Mutations in a minibinder against a bacterial short subunit dehydrogenase

The target was a short subunit dehydrogenase from bacteria.

Target sequence: MAQRRGRHAYGDGIDRFGGIDAVVNNAGFGLFGIFEGASREKIQEQFDVNVFGVMDVTRAILAHFRARRSGTIVNVSSGAGVFGLPMISLYNASKFALEGFSESLSYELASQGITVKIVEPGGVLDTKFGARSSDEFGNASVPAGYEDFVVATGKVFEGLRASRHASSEDVAKVIFEATTDGTDRLRYVATEDIQPLVRARRESSEEAYMGLMRERFRN

Starting binder sequence: SSKPFRILIVNNNISVLITAEDGKVKVEIDVDDDDDDDDDDDKDEVVEFLIIVEDIVILFVKNL

Co-folded model of the target and the binder:
Amino acid sequence: MAQRRGRHAYGDGIDRFGGIDAVVNNAGFGLFGIFEGASREKIQEQFDVNVFGVMDVTRAILAHFRARRSGTIVNVSSGAGVFGLPMISLYNASKFALEGFSESLSYELASQGITVKIVEPGGVLDTKFGARSSDEFGNASVPAGYEDFVVATGKVFEGLRASRHASSEDVAKVIFEATTDGTDRLRYVATEDIQPLVRARRESSEEAYMGLMRERFRN
Amino acid sequence: SSKPFRILIVNNNISVLITAEDGKVKVEIDVDDDDDDDDDDDKDEVVEFLIIVEDIVILFVKNL
């Protein structure tokens, strides 16, 4: 047990040092696996952390930001908030929700002098996925009938990861830029590895985008 | 500058307050006590994609 004497820094920080100028919501985790194998409880947890937690922090700070008519909210999303990938449907859903929430919120908060920023890093499937054996990871959570799909999809992800990387330092630089640049720019793609897929999703027809993605995952 | 610049970074149960004032930077870290069940065996099937909050804090301290 790692019992820590701690307090919610939001409350303590405001009381001791005055107000907050910016909030960075960097909360998140991803459930990886076939959706059919996910329990209702795991589904709820995915949204509690990635979506509702961000909304709770936002609600808690807005009275303060509005009274000052200034403030910056930076929400760390993901490439998974832009394009869908197999075996992360719940993570995708949570990050898509965050993107929609943030964009919608940005309009109304701008009327109050408050800026919303979205930072979109890549590498969402990097370290935990690569650190486990394929057999242990795939077999333990795979519903009957999905085995071949899981194997084929895993090979696609291994190929993608071999040619692309996300760096936490690269993302941290973009978070700092978004927090401090003083602009009304909404979205910051934080790593180069996801740029092609982000462009495909945002700049091509639905047919062309879906064709590209289906070819990659050969469904 | 007469006013400090304060940034709150929230990462699940961790909150970090960074205060920059007159060329000095102060960092305060708070961890939610409900975390004492951190054996993490109830998360065996969960993959976390967290950006390391330490790297974010270091970067802000370095550039503020």
């Amino acid at each position: 047990m790692a019992q820590r004497r701690g307090r919610h820094a939001y409350g303590d920080g405001i009381d001791r040092f005055g107000g907050i100028d910016a909030v960075v919501n960097n909360a998140g985790f991803g459930l990886f696996g076939i959706f059919e194998g996910a329990s209702r409880e795991k589904i709820q947890e995915q949204f509690d952390v990635n979506v509702f937690g961000v909304m709770d922090v936002t609600r808690a700070i807005l009275a303060h930001f509005r009274a000052r008519r200034s403030g910056t909210i930076v929400n760390v999303s993901s490439g998974a908030g832009v394009f869908g990938l197999p075996m992360i449907s719940l993570y995708n859903a949570s990050k898509f929700a965050l993107e929609g929430f943030s964009e919608s919120l940005s309009y109304e908060l701008a009327s109050q002098g408050i800026t919303v920023k979205i930072v979109e890093p890549g590498g969402v499937l990097d370290t935990k996925f690569g650190a486990r054996s394929s057999d242990e990871f795939g077999n333990a959570s795979v519903p009957a009938g999905y085995e071949d799909f899981v194997v084929a999809t895993g090979k696609v992800f291994e190929g993608l990861r071999a040619s692309r990387h996300a760096s936490s330092e690269d993302v941290a630089k973009v978070i700092f830029e978004a927090t401090t640049d003083g602009t009304d720019r909404l979205r910051y793609v934080a790593t180069e590895d996801i740029q092609p897929l982000v462009r495909a999703r945002r700049e091509s027809s639905e047919e062309a985008y879906m064709g590209l993605m289906r070819e990659r995952f050969r469904n | 500058s007469s006013k400090p610049f304060r940034i709150l970074i929230v990462n699940n149960n961790i909150s970090v307050l960074i205060t920059a004032e007159d060329g000095k930077v102060k960092v305060e870290i708070d961890v939610d006590d409900d975390d004492d069940d951190d054996d993490d065996d109830d998360k065996d099937e969960v993959v976390e994609f967290l950006i390391i909050v330490e790297d974010i804090v270091i970067l802000f301290v370095k550039n503020l």

All structures and binding outcomes described here were computed rather than measured.

1. With binder lysine 3 changed to proline, predicted binding stayed put. Neither side chain made steady contact with the target from this loop near the binder's N terminus. Elsewhere, binder Val47 and Glu48 lost their packing against target Lys128 and Phe29, at no apparent cost. The starting design remained the parent.

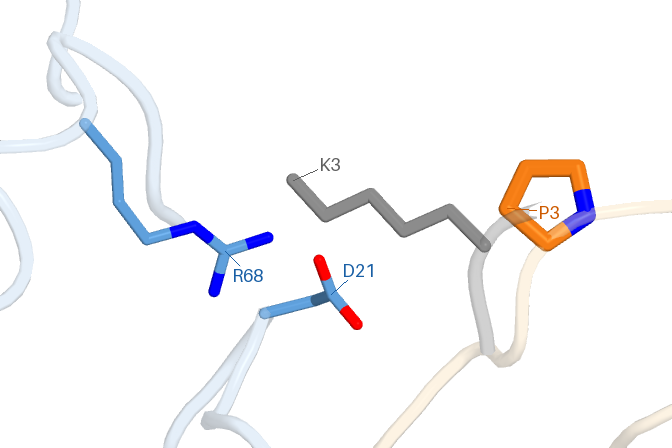
Lysine 3 to proline near target Asp21 and Arg68, with the old side chain in gray, the new one in orange and target residues in blue. In every panel, a dashed line is a polar contact in that particular model; the text counts only contacts that most of the models share.

2. In the mutant combining glutamate 48 to proline and phenylalanine 49 to leucine, predicted recognition of the target was poorer than in the parent. In the binder's helix, Glu48 had rested on target Phe29, and Phe49 on target Gly30, Tyr91, Val124 and Leu125. Their replacements only grazed the target, the binder shifted, and two hydrogen bonds made by its backbone disappeared. Proline can disrupt a helix and leucine covers less surface than phenylalanine, so either could have been responsible. Both were dropped.

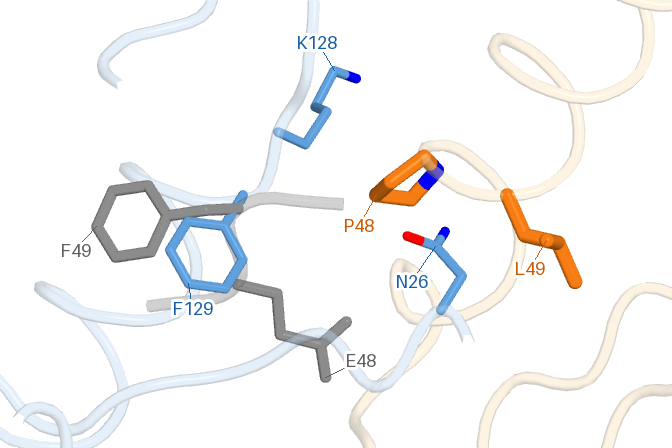
Glutamate 48 to proline and phenylalanine 49 to leucine, with the old binder laid onto the new pose, near target Asn26, Lys128 and Phe129.

3. Isoleucine 56 to glutamate, checked in silico, looked like a downgrade. Ile56 had packed from the binder's helix against target Asn26 and Ile175, whereas Glu56 found no steady partner and the binder moved. Burying a carboxylate means stripping away its water, a cost that a nonpolar neighbor such as Ile175 cannot repay. That probably explained the loss, and the parent kept Ile56.

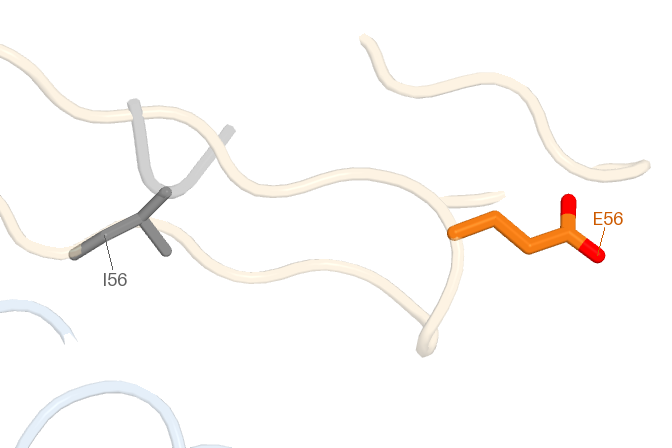
Isoleucine 56 to glutamate, with the old binder laid onto the new pose and no target residue close enough to draw.

4. Phenylalanine 60 to leucine was a predicted improvement on the parent. Phe60 had lain against Ile175, Phe176 and Thr179 on a target helix, while Leu60 touched only Phe176. The binder settled differently, with its Phe5 reaching target Thr180 and its Asn11 hydrogen bonding to the backbone of target Asn26, though some other contacts were lost. A smaller side chain that was still hydrophobic may have let the binder seat better as a whole. This mutant became the parent.

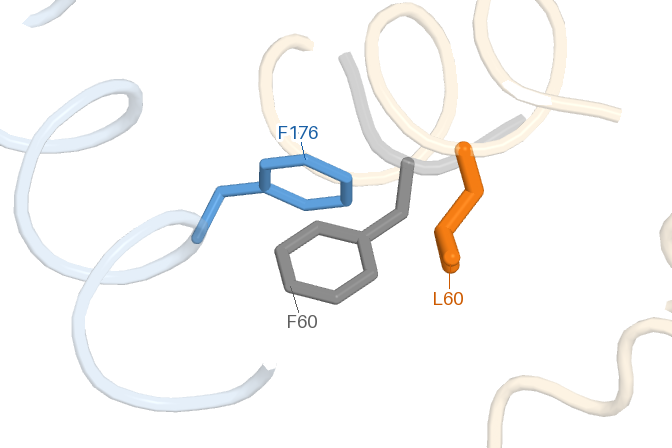
Phenylalanine 60 to leucine beside target Phe176, with the old binder laid onto the new pose.

5. The mutant with aspartate 30 to glutamate and isoleucine 52 to methionine bound about as favorably as the parent in the modelled complex. On the binder's third strand, Asp30 had sat near the like charge of target Asp12, and Glu30 instead formed a salt bridge with target Arg16. In the helix, Met52 kept the contact with target Ala172 and traded Ser168 for Asn26 and Ile175. Binder Asn11, however, lost its hydrogen bond to Asn26. Gains and losses may have cancelled, and neither mutation was kept.

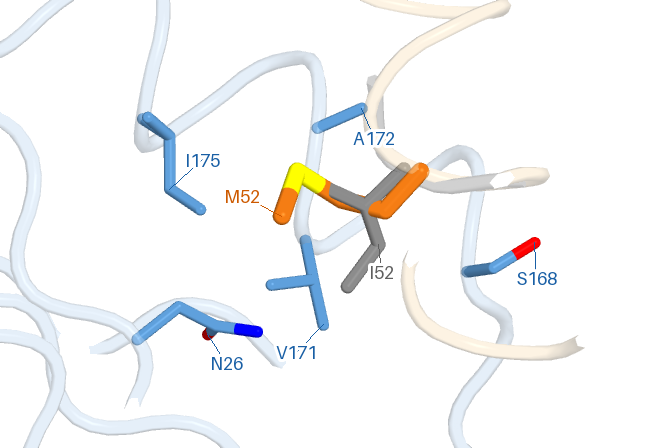
Isoleucine 52 to methionine among target Asn26, Ser168, Val171, Ala172 and Ile175.

6. Swapped into the parent together, isoleucine 9 to leucine and aspartate 55 to phenylalanine boosted predicted binding. Leu9, on the binder's first strand, packed on target Val24 just as Ile9 had. In the helix, Asp55 had lain against target Glu169 and Ala172, and Phe55 covered these along with Ser168. Removing a negative charge beside Glu169 was a plausible source of the gain, although the two mutations were not tested apart. Both were carried into the new parent.

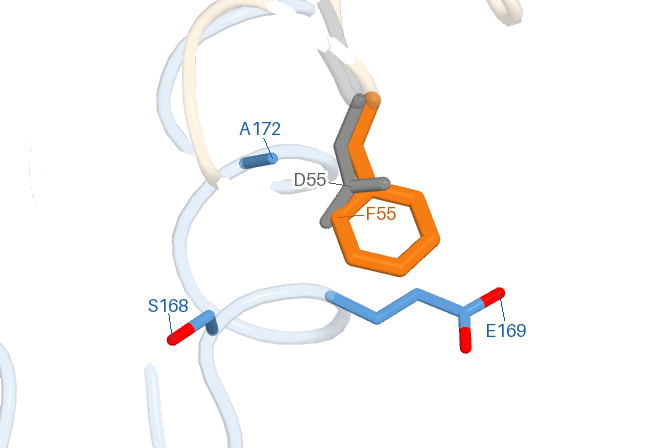
Aspartate 55 to phenylalanine beside target Ser168, Glu169 and Ala172.

7. With proline 4 to glutamate and leucine 60 to glutamate, predicted binding went down sharply. Loop position 4 only brushed target Asp21 with either residue. Glu60, by contrast, gave up the packing of Leu60 on target Phe176, the binder shifted, and its Asn11 and Phe49 lost contacts with target Asn26. A charge facing a hydrophobic patch was the likelier cause, echoing mutant 3, but a contribution from Glu4 could not be excluded. The parent was retained.

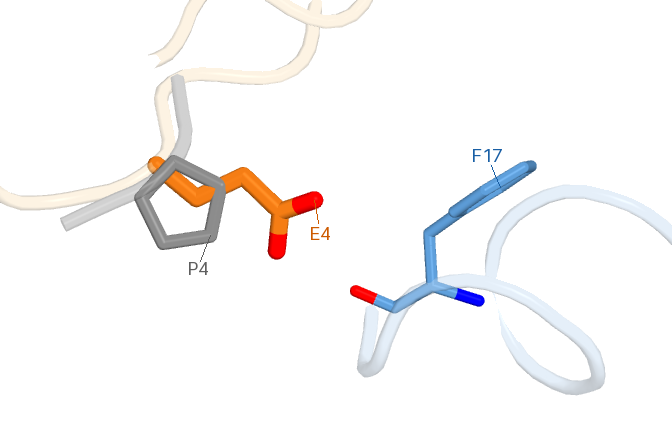
Proline 4 to glutamate, shown with target Phe17.

8. In the mutant carrying asparagine 11 to histidine and aspartate 34 to proline, predicted recognition matched that of the parent. His11, on the first strand, preserved the hydrogen bond to the backbone of target Asn26, though not the packing against that residue. Both asparagine and histidine can donate such a bond, which may explain the tolerance. Pro34, in a loop, lost only a faint contact with target Arg5. Neither was adopted.

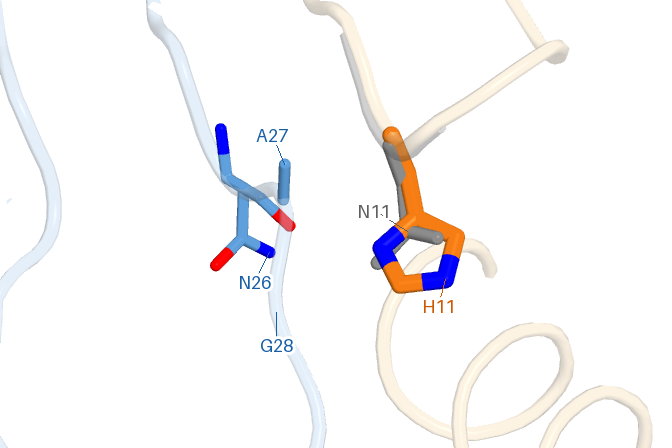
Asparagine 11 to histidine near target Asn26, Ala27 and Gly28.

9. Aspartate 44 to arginine looked like a wash in silico. Asp44, early in the binder's helix, had no steady contact in the parent, and Arg44 packed against target Arg132. Two arginines can stack, but their like charges may have offset any benefit. Asp44 stayed.

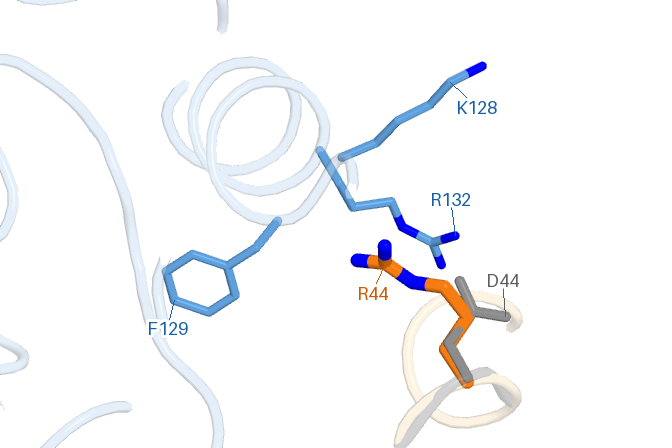
Asparagine-free side chain swap of aspartate 44 to arginine, near target Lys128, Phe129 and Arg132.

10. Asparagine 12 to alanine brought no predicted change from the parent. This loop residue had only skimmed target Ala27, and alanine skimmed Ala27 and Val49. Elsewhere, binder Glu45 gained packing on target Gly28, Glu28 left target Phe17, and Asp39 approached the like charge of target Glu136. The asparagine side chain apparently contributed little, and the parent was unchanged.

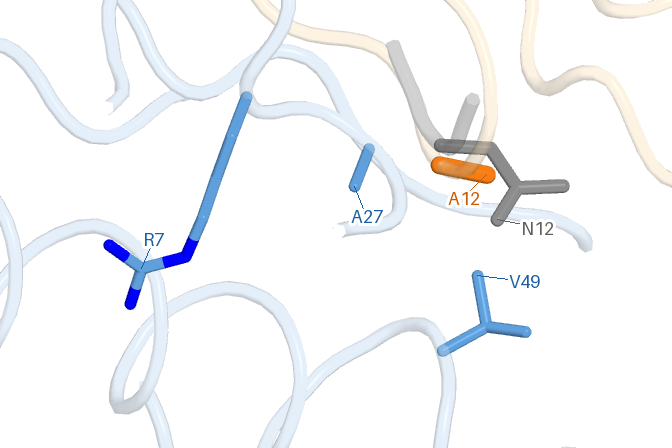
Asparagine 12 to alanine near target Arg7, Ala27 and Val49.

11. In the modelled complex, the isoleucine 51 to glutamate mutant bound about as well as the parent. Ile51 had made only marginal contact with target Ser168, and Glu51 formed a hydrogen bond to it. Unlike positions 56 and 60, this helix position seemed exposed enough to accept a charge. A hydrogen bond that competes with water often adds little, and the mutation was not kept.

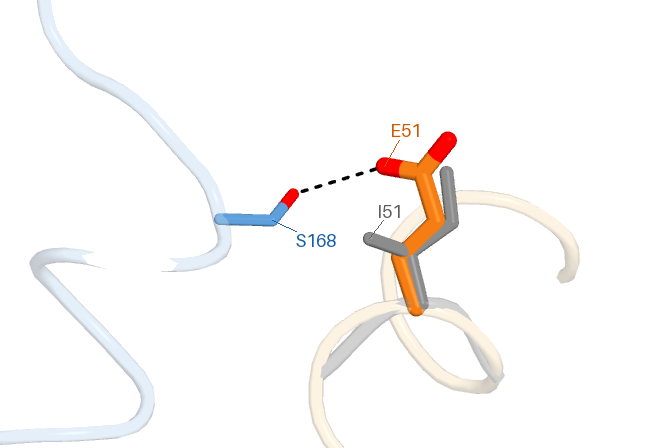
Isoleucine 51 to glutamate beside target Ser168.

12. Introduced into the parent, isoleucine 7 to leucine did not alter predicted binding. Ile7, on the first strand, had touched target Ala22 and Thr179. Leu7 kept only Ala22, and binder Phe5 lost its packing on target Thr180. These contacts near the end of the target helix therefore seemed dispensable. The parent kept Ile7.

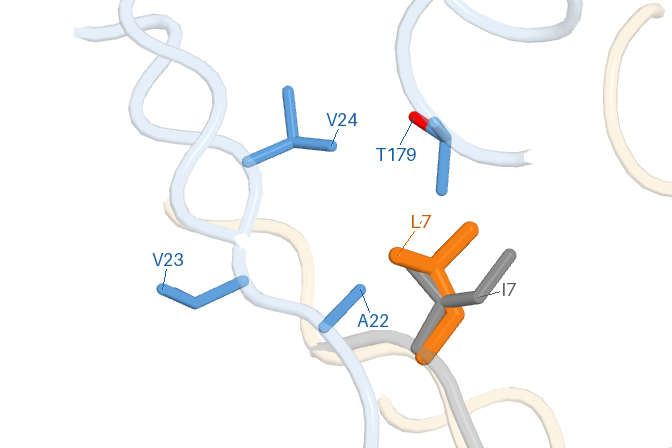
Isoleucine 7 to leucine near target Ala22, Val23, Val24 and Thr179.

13. With asparagine 11 to histidine and glutamate 45 to glutamine, predicted binding held level. His11 again kept the hydrogen bond to the backbone of target Asn26. In the helix, Gln45 packed on target Phe29 as Glu45 had, suggesting that this contact did not depend on charge. Neither mutation was carried forward.

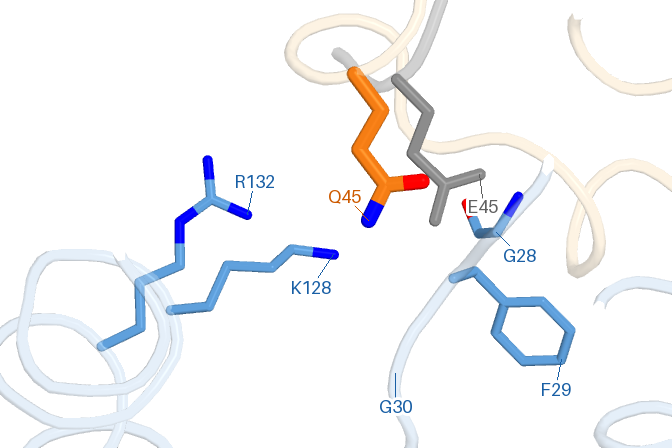
Glutamate 45 to glutamine near target Gly28, Phe29, Gly30, Lys128 and Arg132.

14. In the mutant with aspartate 32 to serine and aspartate 37 to glycine, computed recognition was on a par with the parent's. Both positions lay in the binder's long acidic loop. Asp32 had grazed target His8, Asp37 had no steady partner, and neither replacement engaged the target. There was evidently little to lose here, and the parent stood.

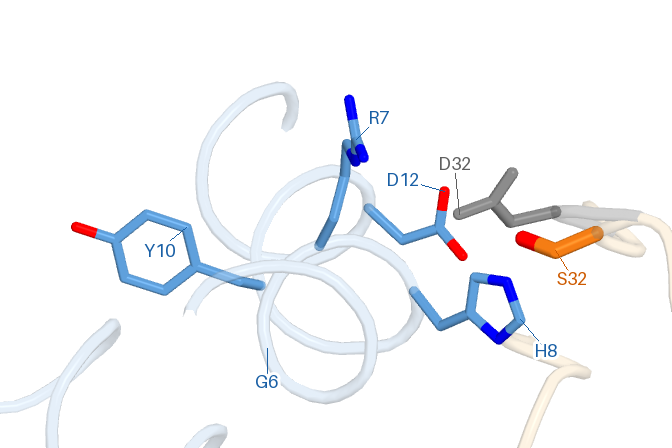
Aspartate 32 to serine near target Gly6, Arg7, His8, Tyr10 and Asp12.

15. Aspartate 30 to glutamate, checked on its own in silico, came out about even. Asp30 had no steady contact in this parent, while the longer Glu30 packed on target Ala9 and came near the like charge of target Asp12. The salt bridge to Arg16 seen in mutant 5 did not recur, so it was probably not a dependable feature. Asp30 stayed.

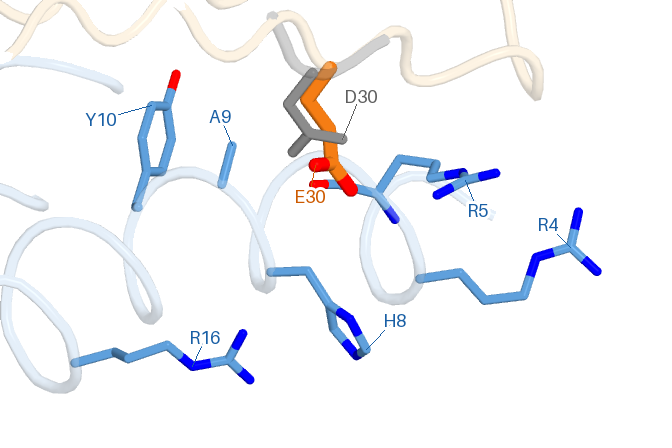
Aspartate 30 to glutamate near target Arg4, Arg5, His8, Ala9, Tyr10 and Arg16.

16. Glutamate 28 to glutamine with phenylalanine 55 to threonine made no predicted difference. Gln28, on the third strand, lost the packing on target Phe17. Thr55 touched only target Ala172, giving up Ser168 and Glu169, while binder Ile51 gained Glu169 and Ile56 lost Ala172. That a small neutral residue served about as well suggested that any benefit at position 55 in mutant 6 came more from removing the charge than from adding the ring. Neither mutation was kept.

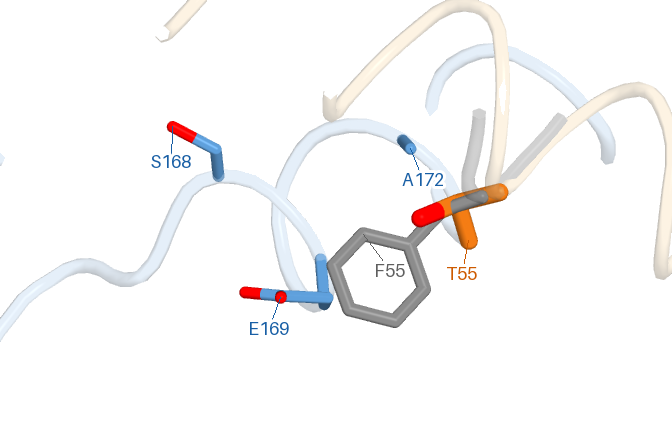
Phenylalanine 55 to threonine beside target Ser168, Glu169 and Ala172.

The best design overall was mutant 6, which carried isoleucine 9 to leucine, aspartate 55 to phenylalanine and phenylalanine 60 to leucine. It was predicted to bind far better than the starting design.

Final binder sequence: SSKPFRILLVNNNISVLITAEDGKVKVEIDVDDDDDDDDDDDKDEVVEFLIIVEFIVILLVKNL

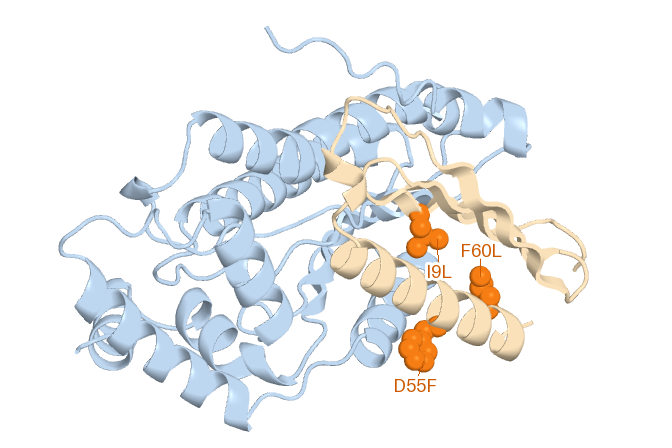
The whole final complex, with the target in pale blue, the binder in pale orange and the side chains that differ from the start as orange spheres.

The predictions favored a binder that held this target in two ways. Its first strand paired with the target, through backbone hydrogen bonds from Arg6, Leu8 and Val10 to target Asp21, Ala22, Val24 and Asn26. That pairing was present from the start and was not directly tested. Along the strand, either leucine or isoleucine suited position 7, leucine at 9 packed on target Val24, and either asparagine or histidine at 11 could bond to the target backbone.

The binder's helix, meanwhile, laid Ile52, Phe55, Ile56, Leu59 and Leu60 along the target helix from Ser168 to Phe176. The predictions favored hydrophobic side chains at 56 and 60, with leucine preferred to phenylalanine at 60, and were consistent with a neutral residue at 55, beside target Glu169. They argued against glutamate at 56, probably also at 60, and against pairing proline at 48 with leucine at 49. Changes in the loops and new peripheral contacts, even a hydrogen bond or a salt bridge, brought no predicted gain.